# Shaping an antibody against olivetolic acid cyclase

A glutamate on one helix of olivetolic acid cyclase, an enzyme of cannabinoid biosynthesis in Cannabis sativa, sat surrounded by the second heavy-chain loop (CDR-H2) of our starting antibody Fv. Beside it, CDR-H3 reached across to a second helical stretch, which it shared with the light chain. Every structure and every effect on binding described here came from computation, not experiment.

Target: MAVKHLIVLKFKDEITEAQKEEFFKTYVNLVNIIPAMKDVYWGKDVTQKNKEEGYTHIVEVTFESVETIQDYIIHPAHVGFGDVYRSFWEKLLIFDYTPRK

Starting antibody: VH: EVQLLESGGGLVQPGGSLRLSCAASGFTISNYGMSWVRQAPGKGLEWVSSIRYILGTTYYADSVKGRFTISRDNSKNTLYLQMNSLRAEDTAVYYCARSGPLYLPGFGALAVWGQGTTVTVSS VL: QAVLTQPASLSASPGASASLTCTLRSGFSVGDYSIYWYQQKPGSPPQYLLRYYSDLYKQQGSGVPSRFSGSKDASANAGILLISGLQSEDEADYYCMILHGGKAVFGGGTKLTVL

The predicted pose of the binder on its target:
């Protein structure tokens, strides 16, 4: 039913903390523009158990279904975000799952 | 309708200072990314500095970092470039440019350009 | 040193096609970047032409004729601007650009002559 879209990311070394804040504020604002997006959260890795992998931040977005993720991917606002901000990250891991207990 | 008009160029001695202005009309400057791009005589384009729309976060080329400051005055709908410790290699036409439409494909482009203002750094 | 390399000049005949290349330095993969293209005629500011990331994610600048198109050559690590049906008005300098870490990086430019 509901799907969680997780984005685990490592920023390029030259990206400042202020620029990371700009990145996330711009991304979170997409929830006001893209109807498919429900609830957006993000944060820093607080335990750093895998710090040698270099990933430092996570974003979580809720979608109603896998089909609505496709609506988000092709949405002009998401494409426009990518034009500017894709070059901020060094690498990503993307994970889409249906929560179970 | 959408226009960018640069001003404030001129002749200045090495080590001097100059402030460029870019008056925007037909749009609200705080809703777009704004940039300065320069072109030395007979040379190509060199990006100088940008200011992003949501938080006003600034970006600088390594060649100008610490010497130049980009800023904007939203009440005057005007972008500025404060240039300090000027060098001969800063001699160029300086263009003001606006980003593409917010949250649309092409947002990262330098979509609208002014006519440029000439800065000459010479003894 | 240069992140983006463009040939300094290129000549082509009216009605023909010109293929302008923008090669990324080792350490940059063309597949990771949107490639932006600009045209500059003598005495004028640059004008935005188009942006190309992939066939699914491309965008033409306002008023830019469809005979201008973008592509990529992954084996050459290059972005490509194709101008078909060349007209004398296409004689200009052409610059490629990428965004890297929020900073714009221009190529050195190609002077296109239409003979």
């Amino acid at each position: 039913m509901a799907v969680k879209h997780l984005i685990v990311l490592k920023f390029k070394d030259e990206i400042t903390e202020a620029q990371k804040e700009e990145f996330f504020k711009t991304y979170v604002n997409l929830v006001n523009i893209i109807p498919a997006m429900k609830d957006v959260y993000w944060g820093k890795d607080v335990t750093q158990k895998n710090k040698e992998e270099g990933y430092t931040h996570i974003v979580e977005v809720t979608f109603e279904s896998v089909e609505t993720i496709q609506d988000y991917i092709i949405h002009p606002a998401h494409v426009g975000f990518g034009d500017v901000y894709r070059s901020f990250w060094e690498k990503l891991l993307i994970f889409d799952y249906t929560p179970r207990k | 309708e959408v226009q960018l008009l640069e001003s404030g160029g001129g002749l200045v001695q090495p080590g001097g200072s100059l402030r460029l202005s870019c008056a925007a009309s037909g749009f609200t400057i705080s809703n777009y990314g704004m940039s300065w791009v320069r072109q030395a005589p007979g040379k190509g384009l060199e990006w100088v500095s940008s200011i992003r729309y949501i938080l006003g976060t600034t970006y600088y080329a390594d060649s100008v970092k610490g010497r130049f400051t980009i800023s904007r005055d939203n009440s005057k709908n005007t972008l500025y470039l404060q240039m300090n410790s000027l060098r001969a290699e800063d001699t160029a036409v300086y263009y003001c440019a606006r980003s593409g439409p917010l949250y649309l494909p092409g947002f990262g482009a330098l979509a609208v350009w002014g006519q440029g203002t000439t800065v000459t750094v010479s003894s | 040193q240069a992140v983006l390399t463009q040939p300094a000049s290129l000549s082509a005949s009216p009605g023909a096609s010109a293929s302008l290349t923008c090669t990324l330095r080792s350490g940059f993969s063309v597949g990771d970047y949107s490639i932006y293209w600009y045209q500059q005629k003598p005495g004028s500011p640059p004008q935005y032409l188009l942006r190309y990331y992939s066939d699914l994610y491309k965008q033409q600048g306002s008023g830019v004729p469809s005979r201008f198109s973008g592509s990529k050559d992954a084996s050459a690590n290059a972005g490509i601007l194709l101008i078909s049906g060349l007209q004398s008005e296409d004689e200009a300098d052409y610059y490629c650009m990428i965004l890297h870490g929020g900073k714009a990086v221009f190529g050195g430019g190609t002077k296109l002559t239409v003979l």

Numbering runs sequentially along each chain rather than following an antibody scheme. Antibody residues are marked heavy or light, and the rest, such as that glutamate, E22, belong to the target. Each round was compared with the baseline, the best design up to that point.

Round 1. The heavy I54V substitution was predicted to be about neutral for affinity. In CDR-H2, the isoleucine had rested against target K25 and T26. Valine, one carbon shorter, reached only K25. Nearby, heavy R52 let go of E22 while heavy Y53 met E22, V84 and Y85, which may have offset the loss. The mutation was not kept.

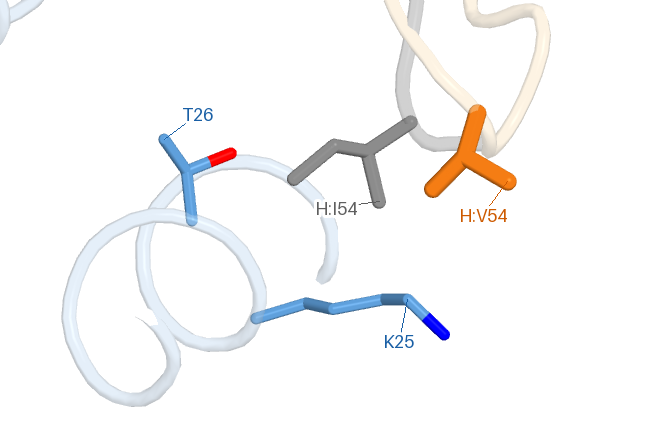
Heavy I54V beside target K25 and T26, with the old side chain in gray, the new one in orange and target residues in blue. These views use one predicted model apiece and draw its polar contacts as dashes; the text counts only contacts that most of the models share.

Round 2. Heavy L110M weakened the modelled affinity. Neither leucine nor methionine made lasting contact with the target from this CDR-H3 position, so the effect was probably indirect. Heavy Y59 lost its hold on E22, and heavy Y103 its hydrogen bond to the T26 backbone, although the backbones of heavy I54 and L55 gained bonds to E22. Leucine stayed.

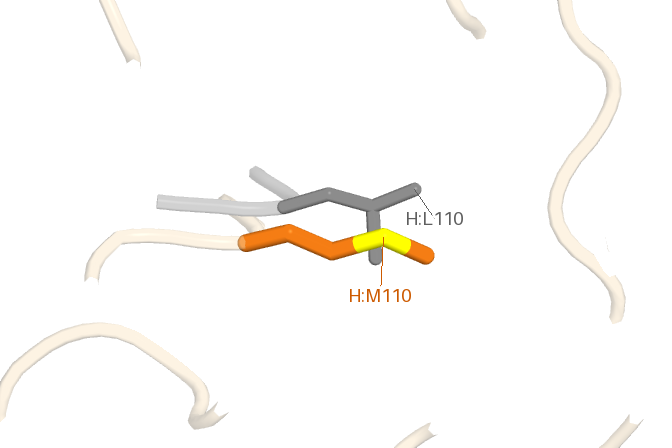
Heavy L110M, with no target residue near enough to be drawn.

Round 3. In our screen, heavy I54H was predicted to leave binding essentially unchanged. Histidine preserved the contacts with target K25 and T26 and extended to N29. Together with the valine result, this suggested a tolerant position where extra reach brought little. The baseline stood.

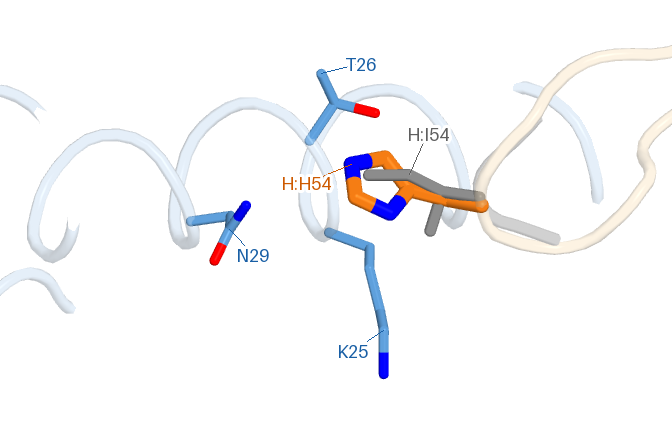
Heavy I54H with target K25, T26 and N29.

Round 4. The heavy L55G mutation reduced predicted affinity. This CDR-H2 leucine had lain against target E21, E22 and K25, charged residues whose carbon stems can offer a nonpolar surface. Glycine had no side chain to cover them, and heavy Y59 also stopped packing against E22 and F88. The lost packing was the likely cost, and leucine was retained.

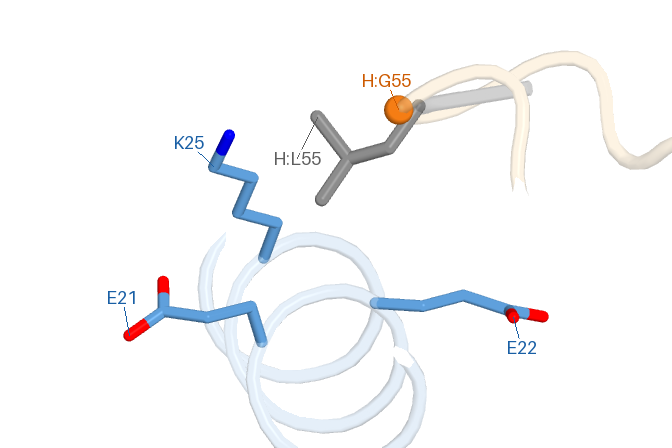
Heavy L55G with target E21, E22 and K25.

Round 5. Heavy G108K and light Y36K together sharply weakened computed affinity. The glycine in CDR-H3 had only grazed target D83 and V84, and the tyrosine in CDR-L1 had grazed D83. Lysines near an aspartate might seem attractive, but neither could be placed reliably in the resulting complex. Crowding or buried charge may have been responsible, with no way to apportion the blame. Both were dropped.

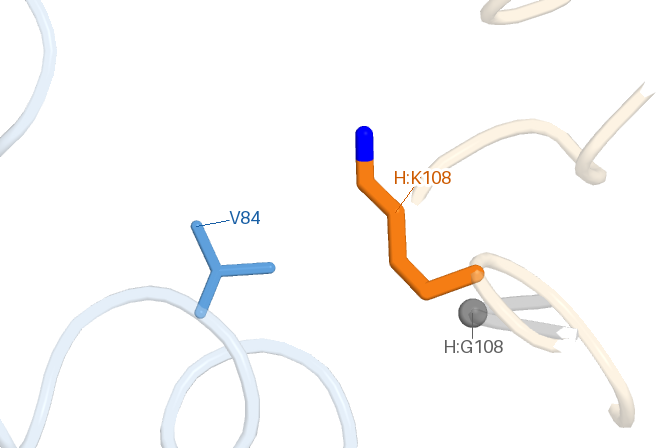
Heavy G108K near target V84, with the old antibody laid onto the new pose.

Round 6. Light G102W was predicted to weaken binding greatly. The CDR-L3 glycine had sat just within reach of target S87 and F88, and with tryptophan the pose became uncertain. Perhaps the large ring had no room, or the loop needed glycine's backbone freedom. The baseline was unchanged.

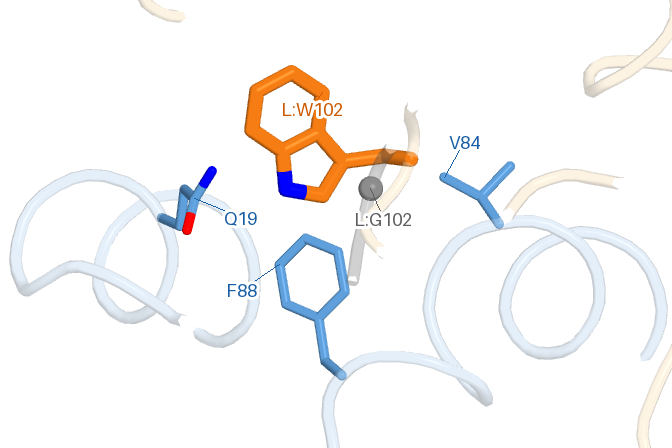
Light G102W with target Q19, V84 and F88.

Round 7. The paired heavy R52G and Y103G substitutions reduced predicted affinity. The arginine had leaned on E22. The CDR-H3 tyrosine had nestled among target T26, L30, I33 and A77, with hydrogen bonds to N29 and the T26 and A77 backbones. Both glycines made only glancing contact, and heavy T57 and Y59 also lost interactions with E22, though heavy L102 gained contact with I33. The pair did not reveal which mutation was costly, and neither was kept.

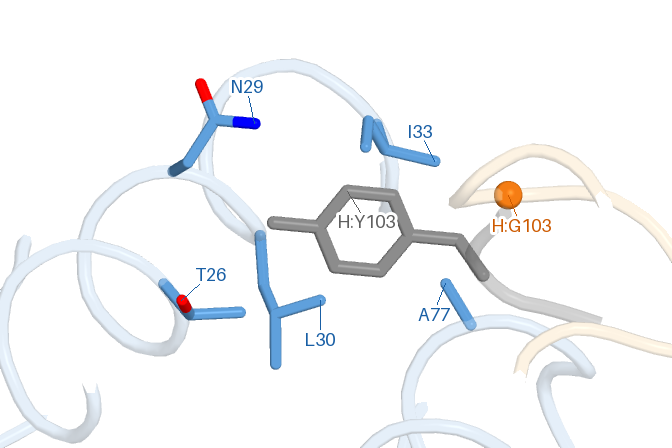
Heavy Y103G with target T26, N29, L30, I33 and A77.

Round 8. Heavy L104Q left modelled affinity much as it was. Leucine and glutamine alike only skimmed target P76 and G80, so this CDR-H3 side chain seemed too lightly engaged for its polarity to matter. The starting design remained the baseline.

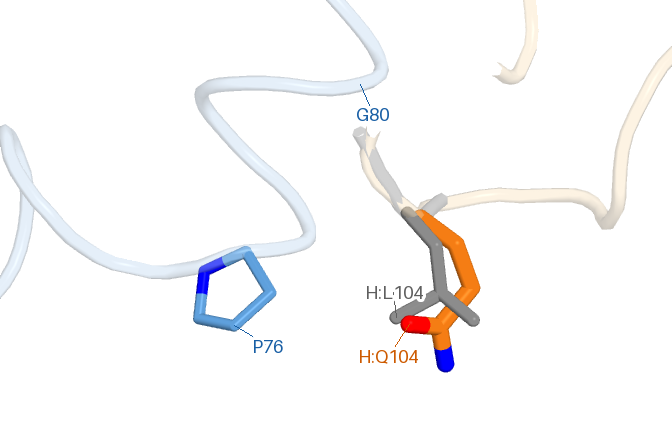
Heavy L104Q with target P76 and G80.

Round 9. In our screen, heavy Y103S was predicted to strengthen binding. Serine gave up the tyrosine's hydrogen bonds and touched only target I33. Meanwhile, neighbouring heavy L102 settled against L30 and I33, and light S34 met D83. A smaller residue may have let the leucine take over a hydrophobic patch that suited it. Glycine had allowed part of that shift in round 7, but there heavy R52 was missing too. With so much contact lost, the explanation was partial at best. This design became the baseline.

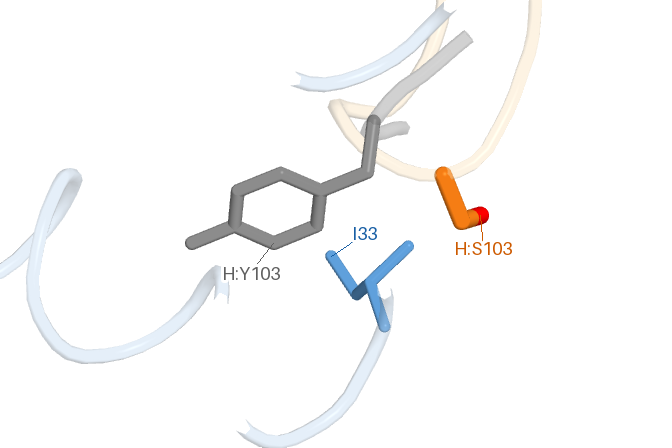
Heavy Y103S near target I33, with the old antibody laid onto the new pose.

Round 10. The heavy Y59L mutation greatly reduced predicted affinity. The CDR-H2 tyrosine had packed against target Q19 and E22 and hydrogen-bonded to E22. Leucine, which has no hydroxyl to offer a carboxylate, kept only Q19, and heavy S103 slipped off I33. The tyrosine's grip on E22 therefore looked important, and it stayed.

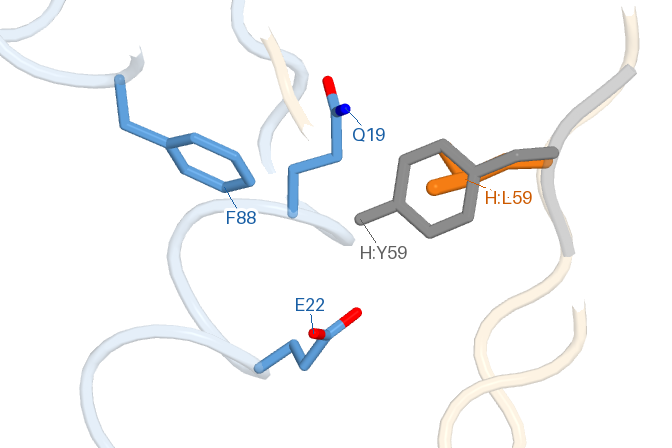
Heavy Y59L with target Q19, E22 and F88.

Round 11. Light D32Y left computed affinity about the same. In CDR-L1, tyrosine retained the aspartate's backbone hydrogen bond to target R86, added bonds to the R86 and W89 backbones, and lay against R86 and S87. Heavy L55 lost touch with E22, but the contacts did not clearly explain why the gains brought no benefit. The mutation was not carried forward.

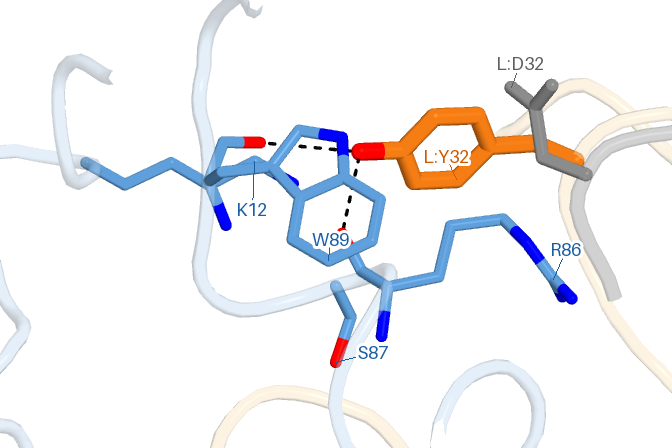
Light D32Y with target K12, R86, S87 and W89.

Round 12. Heavy L104Q combined with light G101L was predicted to strengthen binding. The new CDR-L3 leucine kept the glycine's backbone hydrogen bonds to target Q19 and S87 while adding packing against E14, I15 and S87. The glutamine, replacing a leucine with no stable contact, merely brushed P76. Since it had been neutral in round 8, light L101 seemed the likelier contributor, although it was never tested alone and the baseline had since changed. Both mutations joined the baseline.

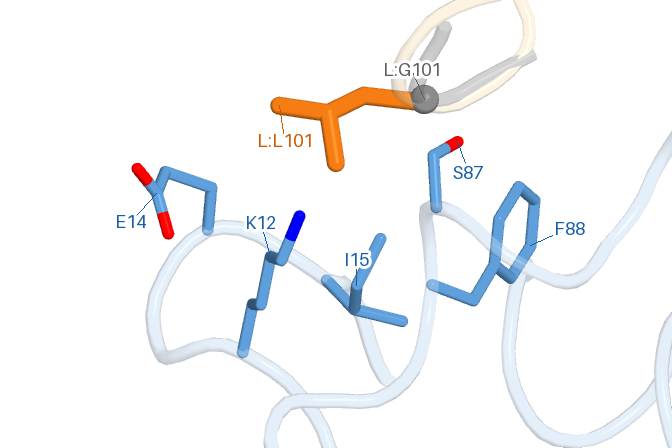
Light G101L with target K12, E14, I15, S87 and F88.

Round 13. The heavy P105M substitution enhanced predicted affinity. Proline in CDR-H3 had touched target P76, whereas methionine covered both P76 and V79 and formed a backbone-to-backbone hydrogen bond with P76. Proline lacks an amide hydrogen, so replacing it plausibly supplied a donor as well as a longer nonpolar side chain. Heavy L102 also gained contact with L30, heavy F107 with T26, and light Y36 with D83. The mutation was kept.

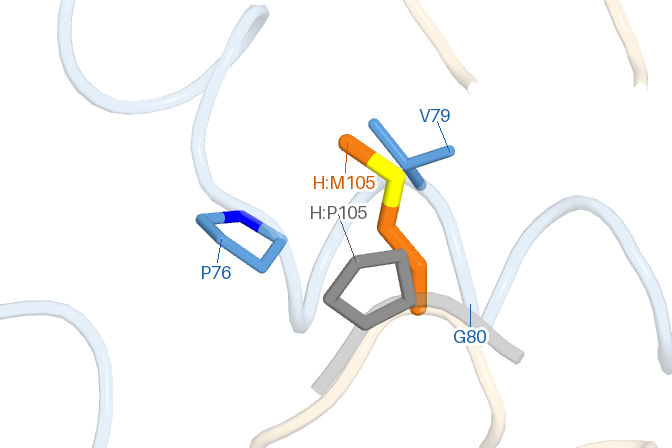
Heavy P105M with target P76, V79 and G80.

Round 14. Heavy T57K with light G102L severely weakened modelled affinity. The CDR-H2 threonine had packed against E22 and hydrogen-bonded to it, but lysine hardly reached it despite the opposite charge. Heavy R52, I54 and L55 lost contacts as well. The leucine pressed against target V84, Y85 and F88, where glycine had only grazed F88. Either a disturbed E22 site or bulk at light 102, as in round 6, could have been responsible. Neither mutation was kept.

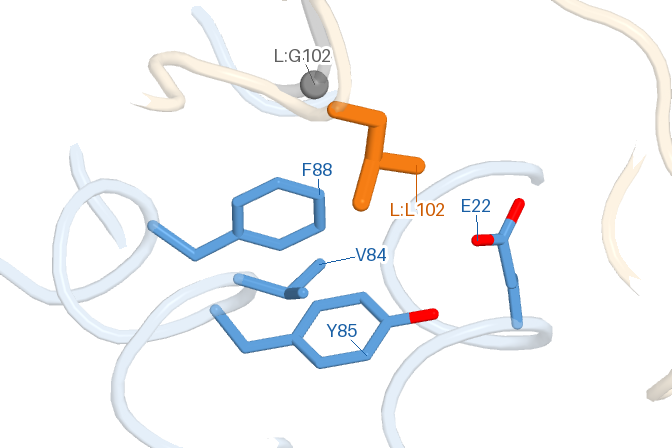
Light G102L with target E22, V84, Y85 and F88.

The best design came from round 13 and carried heavy Y103S, L104Q and P105M plus light G101L. It was predicted to bind far better than the starting antibody, with a confidently modelled interface.

Final antibody: VH: EVQLLESGGGLVQPGGSLRLSCAASGFTISNYGMSWVRQAPGKGLEWVSSIRYILGTTYYADSVKGRFTISRDNSKNTLYLQMNSLRAEDTAVYYCARSGPLSQMGFGALAVWGQGTTVTVSS VL: QAVLTQPASLSASPGASASLTCTLRSGFSVGDYSIYWYQQKPGSPPQYLLRYYSDLYKQQGSGVPSRFSGSKDASANAGILLISGLQSEDEADYYCMILHLGKAVFGGGTKLTVL

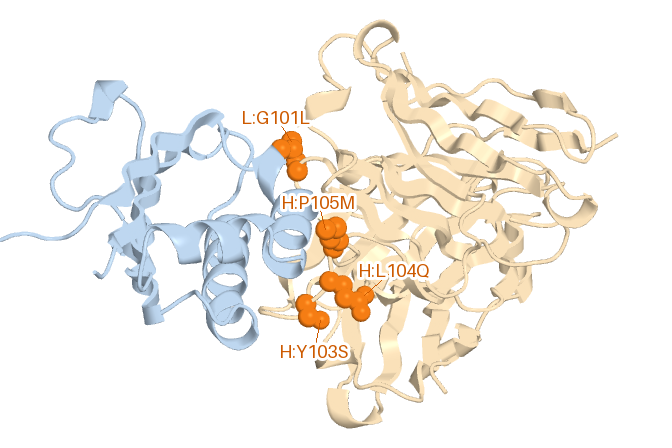
The whole final complex, with the target in pale blue, the antibody in pale orange and the side chains that differ from the start as orange spheres.

What did this target want from a binder? The predictions favored polar partners around target E22: a salt bridge from heavy R52 and hydrogen bonds from heavy T57 and Y59, with heavy L55 covering E21 and K25 alongside. Across the helices they favored nonpolar side chains in CDR-H3, with heavy L102 on T26, N29, L30 and I33, heavy M105 on P76 and V79, and heavy F107 on T26, G80 and V84. Serine was preferred to tyrosine at heavy 103. In the best model, light S34, Y36 and R51 supplied hydrogen bonds and a salt bridge to target D83, while light L101 packed against E14, I15 and S87.

The mutations tried singly at heavy 54, heavy 104 and light 32 made little predicted difference. The models argued against stripping the side chain from heavy L55, trading heavy Y59 for leucine, putting methionine at heavy 110 or adding bulk at light G102. Lysines near target E22 or D83 also fared poorly, though only in paired mutations, so opposite charge alone was no guarantee of better predicted binding.